Mutations in a minibinder against phosphoribosyl-ATP diphosphatase

The target is phosphoribosyl-ATP diphosphatase from Anaeromyxobacter: MADEKFLAQLWAVIESRKADEGAAESYTRKLLGNPSKIRKKVTEEAYEVNEAHQALLDGKDSKDHLAHEAADLVYHLFVLLASADVTPQAVYAELARRHAPRPAGGPGAGETP

The starting binder is: SKEEKILARLAILIKRFLKAVSKFKKFARENPSPAGGKEAYRLYRIARYHFKRVMRYMYDNDLDDDSERGKKLYAIRDDMKKSVQ

Backbone model:
Amino acid sequence: MADEKFLAQLWAVIESRKADEGAAESYTRKLLGNPSKIRKKVTEEAYEVNEAHQALLDGKDSKDHLAHEAADLVYHLFVLLASADVTPQAVYAELARRHAPRPAGGPGAGETP
Amino acid sequence: SKEEKILARLAILIKRFLKAVSKFKKFARENPSPAGGKEAYRLYRIARYHFKRVMRYMYDNDLDDDSERGKKLYAIRDDMKKSVQ
């Protein structure tokens, strides 16, 4: 069940941590209250993804480790978005806008991801 | 006290990190690339795992990573990164 629905489930868990009142503060909830730490974590996880990618190409590492680091990046990116009340749907909508069919003769439409 | 217990646990985690760094650096020095590459990288990953545990514990207990302690830990991590290349 590792698909688009799982990412929605991950988001729901992160959002629930905003309202977590009765338990000791979770790692997610503490991050949600600390934007500078979230930004630092996102940068560090991106570095770890890049490092794992190069190590895989060099024959030193595995696809499983790269997937692990990528998952860490996705998680922290979602925490960053949640801390600013930006939903993953807003990200999906922007990507969809880039892939929407363009009127004939529209400049630059085919150059974005 | 609660703070004393937190710092004692942190010291244990830092010791494990530093031991992993030492093991990585010794192996990498004695087995320069390419001959030691895969094993040196594996030891590097173990040390990185321990670094992440230290940082997670600090976050969980509201210990500032911009403190002198935090800056020293990051400096060790960054030095280790240079040694793995």

All structures and binding changes described here are computational predictions, and none is confirmed by measurement.

Does the D60M design outperform the starting sequence at binding?

Prediction: Yes, it outperforms. In binder helix 2, Asp60 makes a backbone hydrogen bond with target Lys30, whereas Met60 rests against target Tyr27 and Lys30. A long, flexible side chain probably suits the aromatic ring and the hydrocarbon stem of the lysine. Several polar contacts elsewhere also rearrange. This design becomes the parent sequence, which is replaced only when a design improves on it.

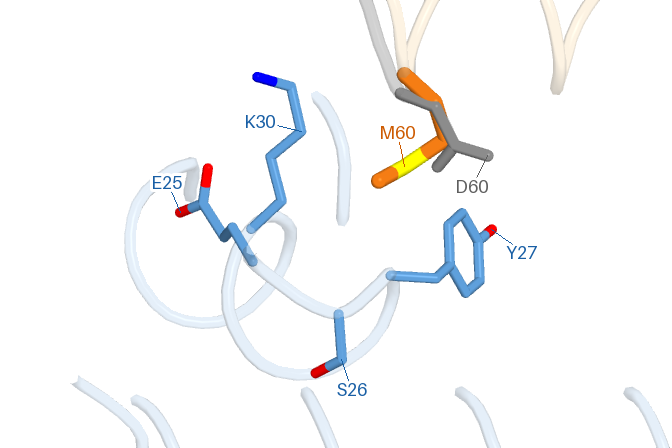
D60M beside target Tyr27 and Lys30, with the old side chain gray, the new one orange and target residues blue. Only one of the repeated predictions is pictured each time, with dashes for its possible hydrogen bonds; the description keeps to bonds found in a majority of the models.

Does the R56A design retain, exceed, or fall short of the binding of the parent sequence?

Prediction: It falls short. Binder Arg56, a helical turn from Met60, also leans on target Tyr27, while Ala56 keeps no stable contact. Alanine is probably too short to help cover the ring.

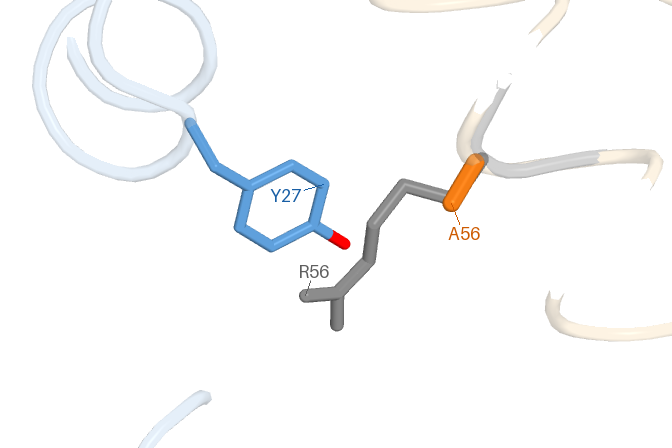
R56A beside target Tyr27.

For binding to the target, is M60K an upgrade or a downgrade?

Prediction: A large downgrade. Binder Lys60 gives up methionine's packing against target Tyr27 and only grazes target Glu25 and Lys30. Lysine has the length, but its positive charge is probably unwelcome beside another lysine.

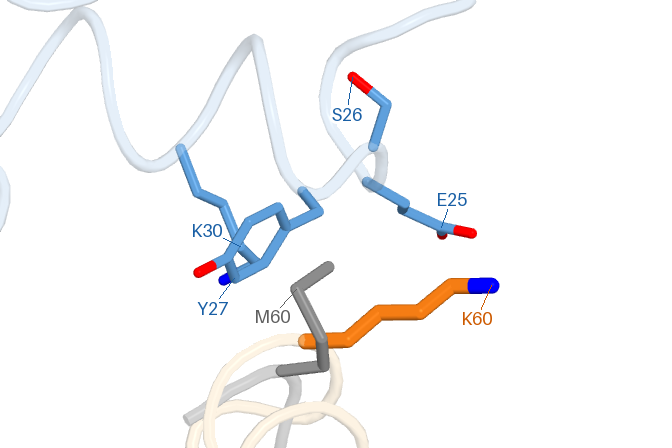
M60K with target Glu25, Tyr27 and Lys30.

After R48H and M60D, how well does this binder bind?

Prediction: Probably far less well than before. In binder helix 2, Arg48 forms salt bridges with target Glu51 and Glu69 and lies against target Glu48. The shorter, mostly neutral histidine reaches only Glu48. Binder position 60 meanwhile trades its packing for the earlier backbone hydrogen bond. Both losses plausibly contribute.

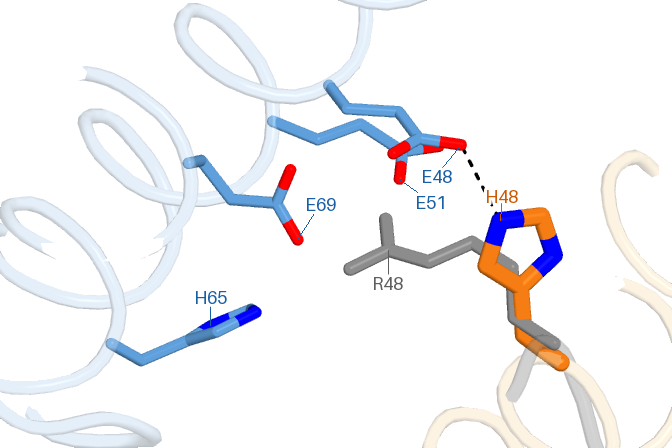
R48H among target Glu48, Glu51, His65 and Glu69.

What is the verdict on K38E: tighter, looser, or same binding?

Prediction: Looser. Lys38, in binder helix 2, lies along Lys60 in a target loop, whereas Glu38 only brushes that lysine and target Gly59. Opposite charges might be expected to pair, but no salt bridge appears, so packing seems to be lost with little in return.

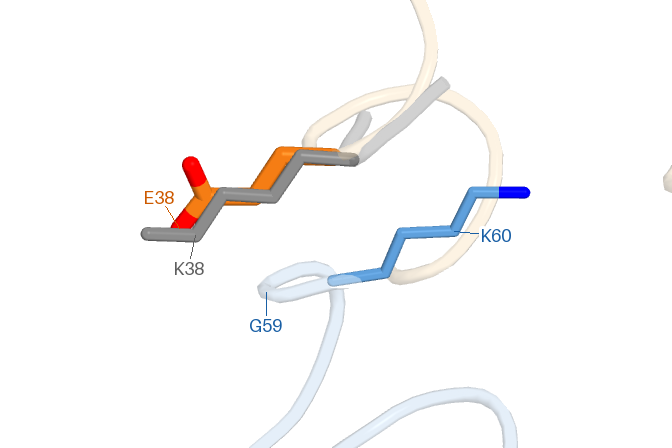
K38E beside target Gly59 and Lys60.

Does the design with K38D and R48N outperform the parent sequence?

Prediction: No, it underperforms by a wide margin. The mutations remove the binder lysine that rests on target Lys60 and the arginine that pairs with target Glu51 and Glu69. Losing positive charge near those glutamates is a plausible cause, but the complex cannot be modelled reliably, so the new contacts are unknown.

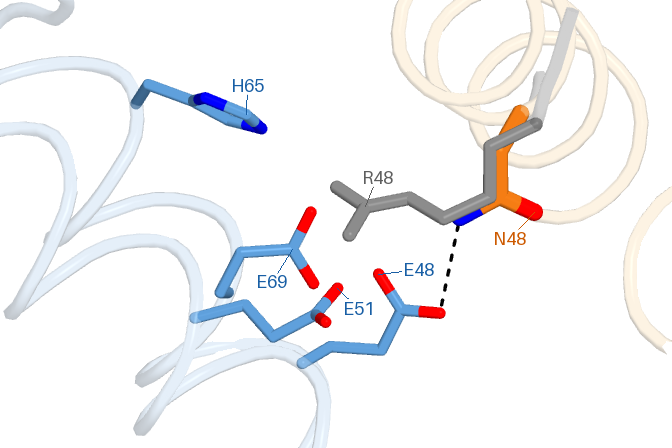
R48N with target Glu48, Glu51, His65 and Glu69.

Does Y41A retain, exceed, or fall short of the binding of the parent sequence?

Prediction: It falls short. Tyr41, in binder helix 2, covers target Ala55, Lys60 and Asp61. Alanine makes no lasting contact, and the binder sits differently on the target, suggesting that the broad ring helps position this end of the helix.

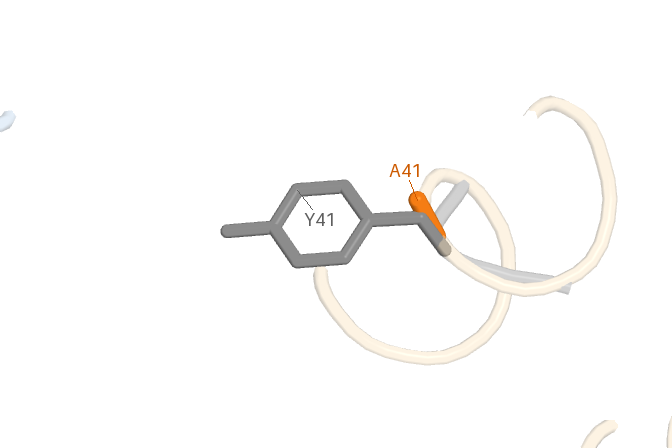
Y41A, with the old binder laid onto the new pose.

Are Y44I and K52G together an upgrade or a downgrade for binding?

Prediction: A large downgrade. In binder helix 2, Tyr44 packs against and hydrogen bonds to target Glu51, while Lys52 pairs with target Glu45, Glu48 and Asp72. Isoleucine lacks the hydroxyl, and glycine lacks the charge and tends to destabilize helices. No trustworthy arrangement of the complex emerges, so these remain possible reasons, with neither mutation singled out.

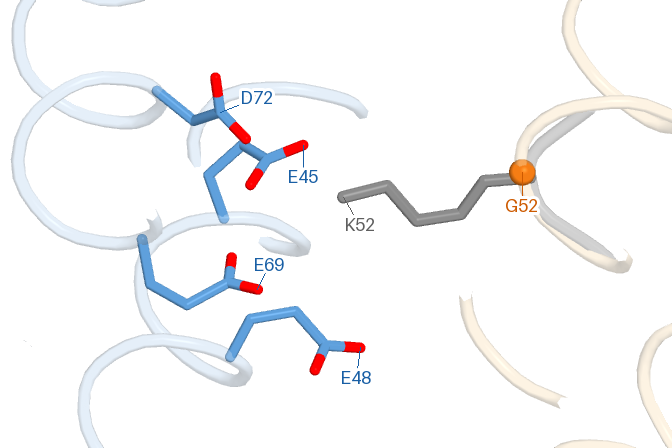
K52G with target Glu45, Glu48, Glu69 and Asp72.

After R48M and M60A, how well does this binder bind?

Prediction: Probably less well than before. Binder Met48 only skims target Glu48 and cannot replace arginine's salt bridges to target Glu51 and Glu69, which suggests that length alone is insufficient there. Binder Ala60 still meets target Tyr27 but loses Lys30, so it may share the cost.

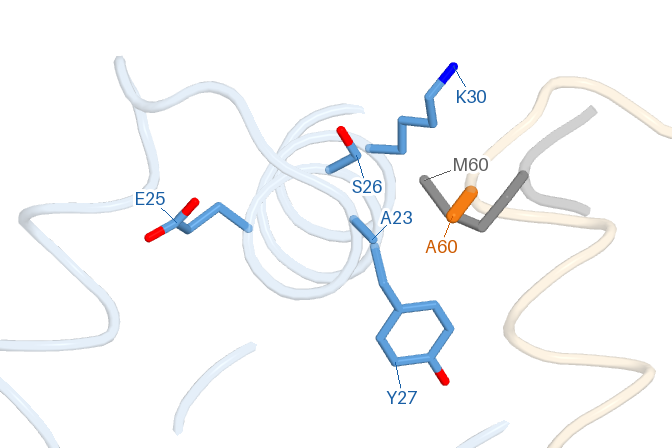
M60A near target Ser26, Tyr27 and Lys30.

What is the verdict on K52R with K81E: tighter, looser, or same binding?

Prediction: Looser. Binder Arg52 keeps the salt bridges to target Glu45 and Asp72 and exchanges the one to Glu48 for Glu69. In binder helix 3, Glu81 loses lysine's faint contact with target Glu51. An added acid may be repelled by this acidic surface, but the binder also shifts, and the contacts give no clear cause.

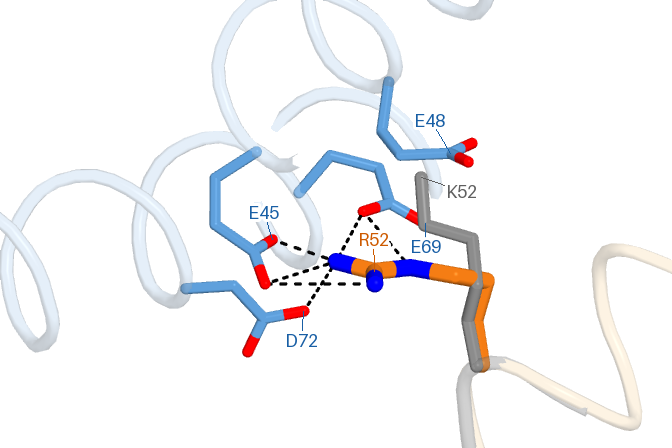
K52R near target Glu45, Glu48, Glu69 and Asp72, with the old binder laid onto the new pose.

Does the M60N design outperform the parent sequence at binding?

Prediction: No, it underperforms. Binder Asn60 hardly reaches target Tyr27 and Lys30, where methionine nestles. Like aspartate, it is probably too short and polar for this patch, even without a charge.

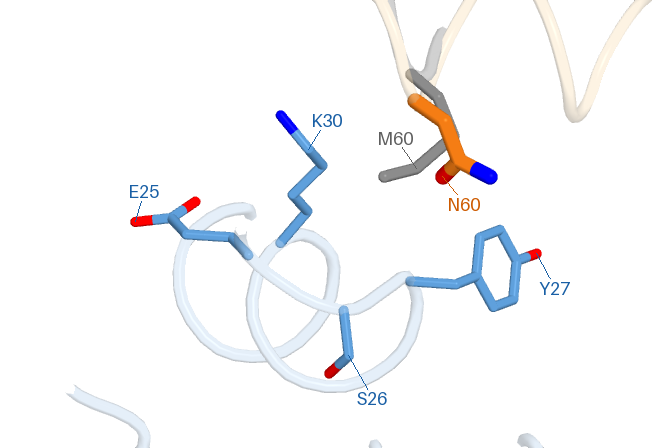
M60N beside target Tyr27 and Lys30.

Does the design with Y59L and K81Y retain, exceed, or fall short of the binding of the parent sequence?

Prediction: It far exceeds it. Leu59, in binder helix 2, keeps tyrosine's packing against target Tyr27, Lys30, Leu31 and Lys37, though it loses a hydrogen bond to the Lys30 backbone. Where binder Lys81 only grazes target Glu51, Tyr81 lies against target Tyr47 and hydrogen bonds to Glu48. The ring may anchor helix 3 and leucine may fit its site more easily, but their shares cannot be separated. Both mutations join Met60 in the parent sequence.

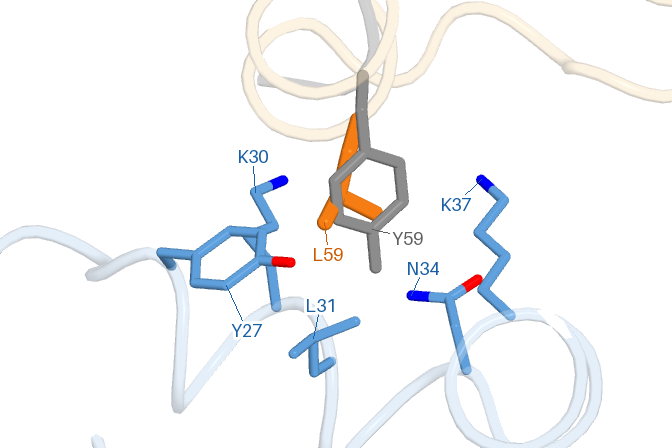
Y59L among target Tyr27, Lys30, Leu31 and Lys37.

For binding to the target, is M60E an upgrade or a downgrade?

Prediction: Neither; a sideways move. Binder Met60 now contacts target Ser26, Tyr27 and Lys30, and Glu60 preserves the packing against Ser26 and Tyr27. Glutamate is longer than aspartate or asparagine and lacks lysine's positive charge, which may explain its tolerance, although those residues were tried with a tyrosine at binder position 59. Met60 stays.

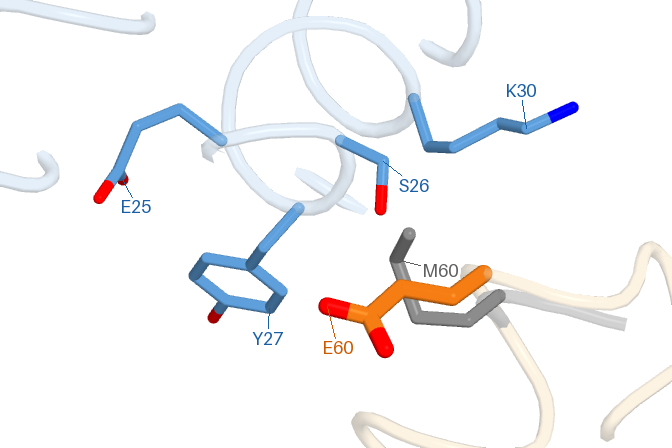
M60E beside target Ser26, Tyr27 and Lys30.

After R45S and R48S, how well does this binder bind?

Prediction: Probably far less well than before. In binder helix 2, Arg45 pairs with target Asp61 and hydrogen bonds to His65, while binder Arg48 bridges target Glu48, Glu51 and Glu69. The serines manage only a glancing contact with His65 and a hydrogen bond to Glu48, respectively. Binder Tyr44 also leaves target Glu51. Short, neutral side chains probably leave these acids without adequate partners.

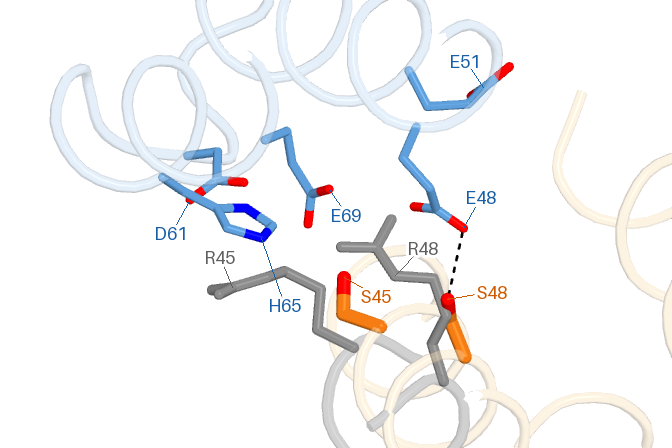
R45S and R48S with target Glu48, Glu51, Asp61, His65 and Glu69.

What is the verdict on K52N with R56K: tighter, looser, or same binding?

Prediction: Much looser. Binder Asn52 loses lysine's salt bridges to target Glu45 and Glu48, and binder Tyr81 loses its hydrogen bond to Glu48. Binder Lys56 still leans on target Tyr27, as arginine does. Position 52 therefore looks the likelier cause, although neither mutation is tested alone.

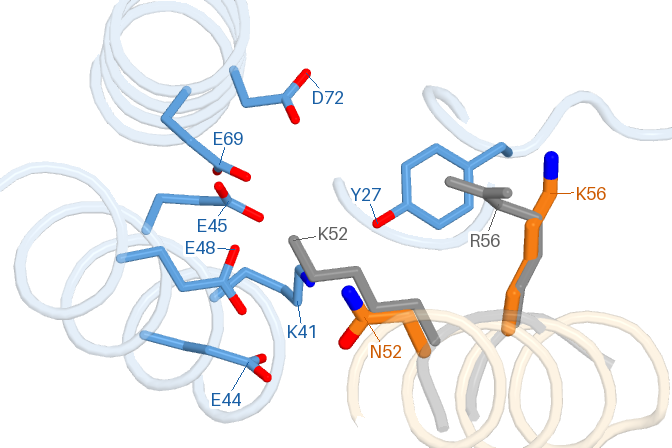
K52N and R56K with target Tyr27, Lys41, Glu45 and Glu48.

Does the design with M55D and D62N outperform the parent sequence?

Prediction: Yes, it outperforms. Met55, in binder helix 2, has no stable target contact, whereas Asp55 forms a salt bridge with target Lys37, despite lying near the like charge of target Glu44. In the binder loop, Asn62 replaces aspartate's salt bridge to target Lys30 with a hydrogen bond. Binder Asp65 and Tyr74 also gain polar contacts with target Lys37, while binder Asp66 loses its bridge to target Lys40. The network around Lys37 may outweigh the losses, but the credit belongs to the pair, and both are kept.

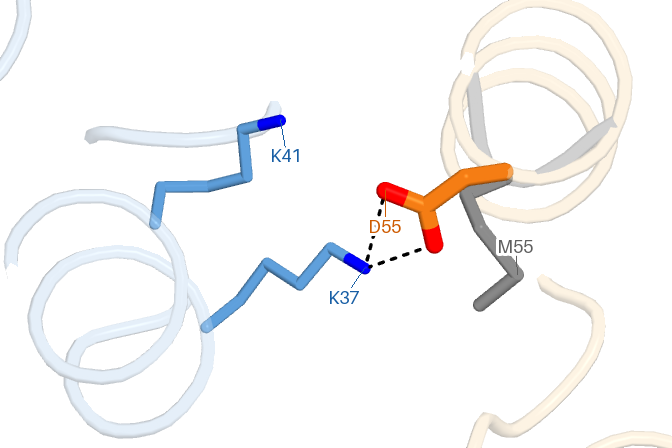
M55D beside target Lys37 and Lys41.

The best design overall carries M55D, Y59L, D60M, D62N and K81Y, and is predicted to bind far better than the start, with a confidently modelled interface.

Its sequence is: SKEEKILARLAILIKRFLKAVSKFKKFARENPSPAGGKEAYRLYRIARYHFKRVDRYMLMNNLDDDSERGKKLYAIRDDMYKSVQ

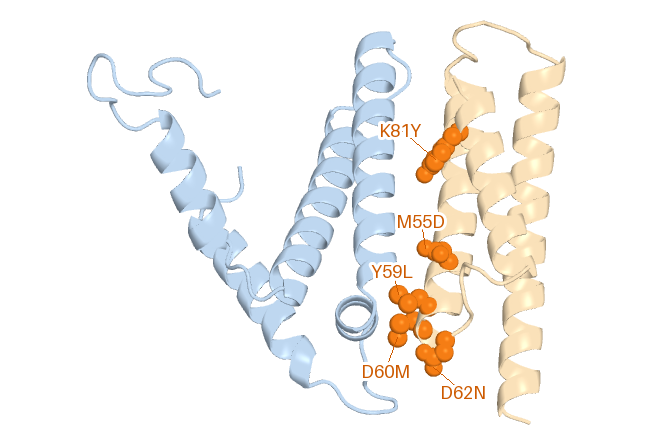
The whole final complex, with the target pale blue, the binder pale orange and the side chains that differ from the start as orange spheres.

Against this target, the predictions favor a binder whose helix 2 presents long, positive side chains to the acidic surface around target Glu45, Glu48, Glu51 and Glu69. Binder Arg48 and Lys52 fill that role, with Tyr44 and Arg45 alongside. Every design replacing Arg48 or Lys52 fares worse, even with arginine at 52, although each also carries a second mutation.

They also favor packing at both ends of that helix: binder Lys38 and Tyr41 against target Lys60, and binder Arg56, Leu59 and Met60 around target Tyr27. Tyr81 against target Tyr47 is favored together with Leu59, and Asp55 facing target Lys37 together with Asn62. The binder changes to avoid, by these predictions, are neutral residues at 48 or 52, alanine at 41 or 56, an acid at 38, and lysine or a short polar side chain at 60, where the longer glutamate is tolerated.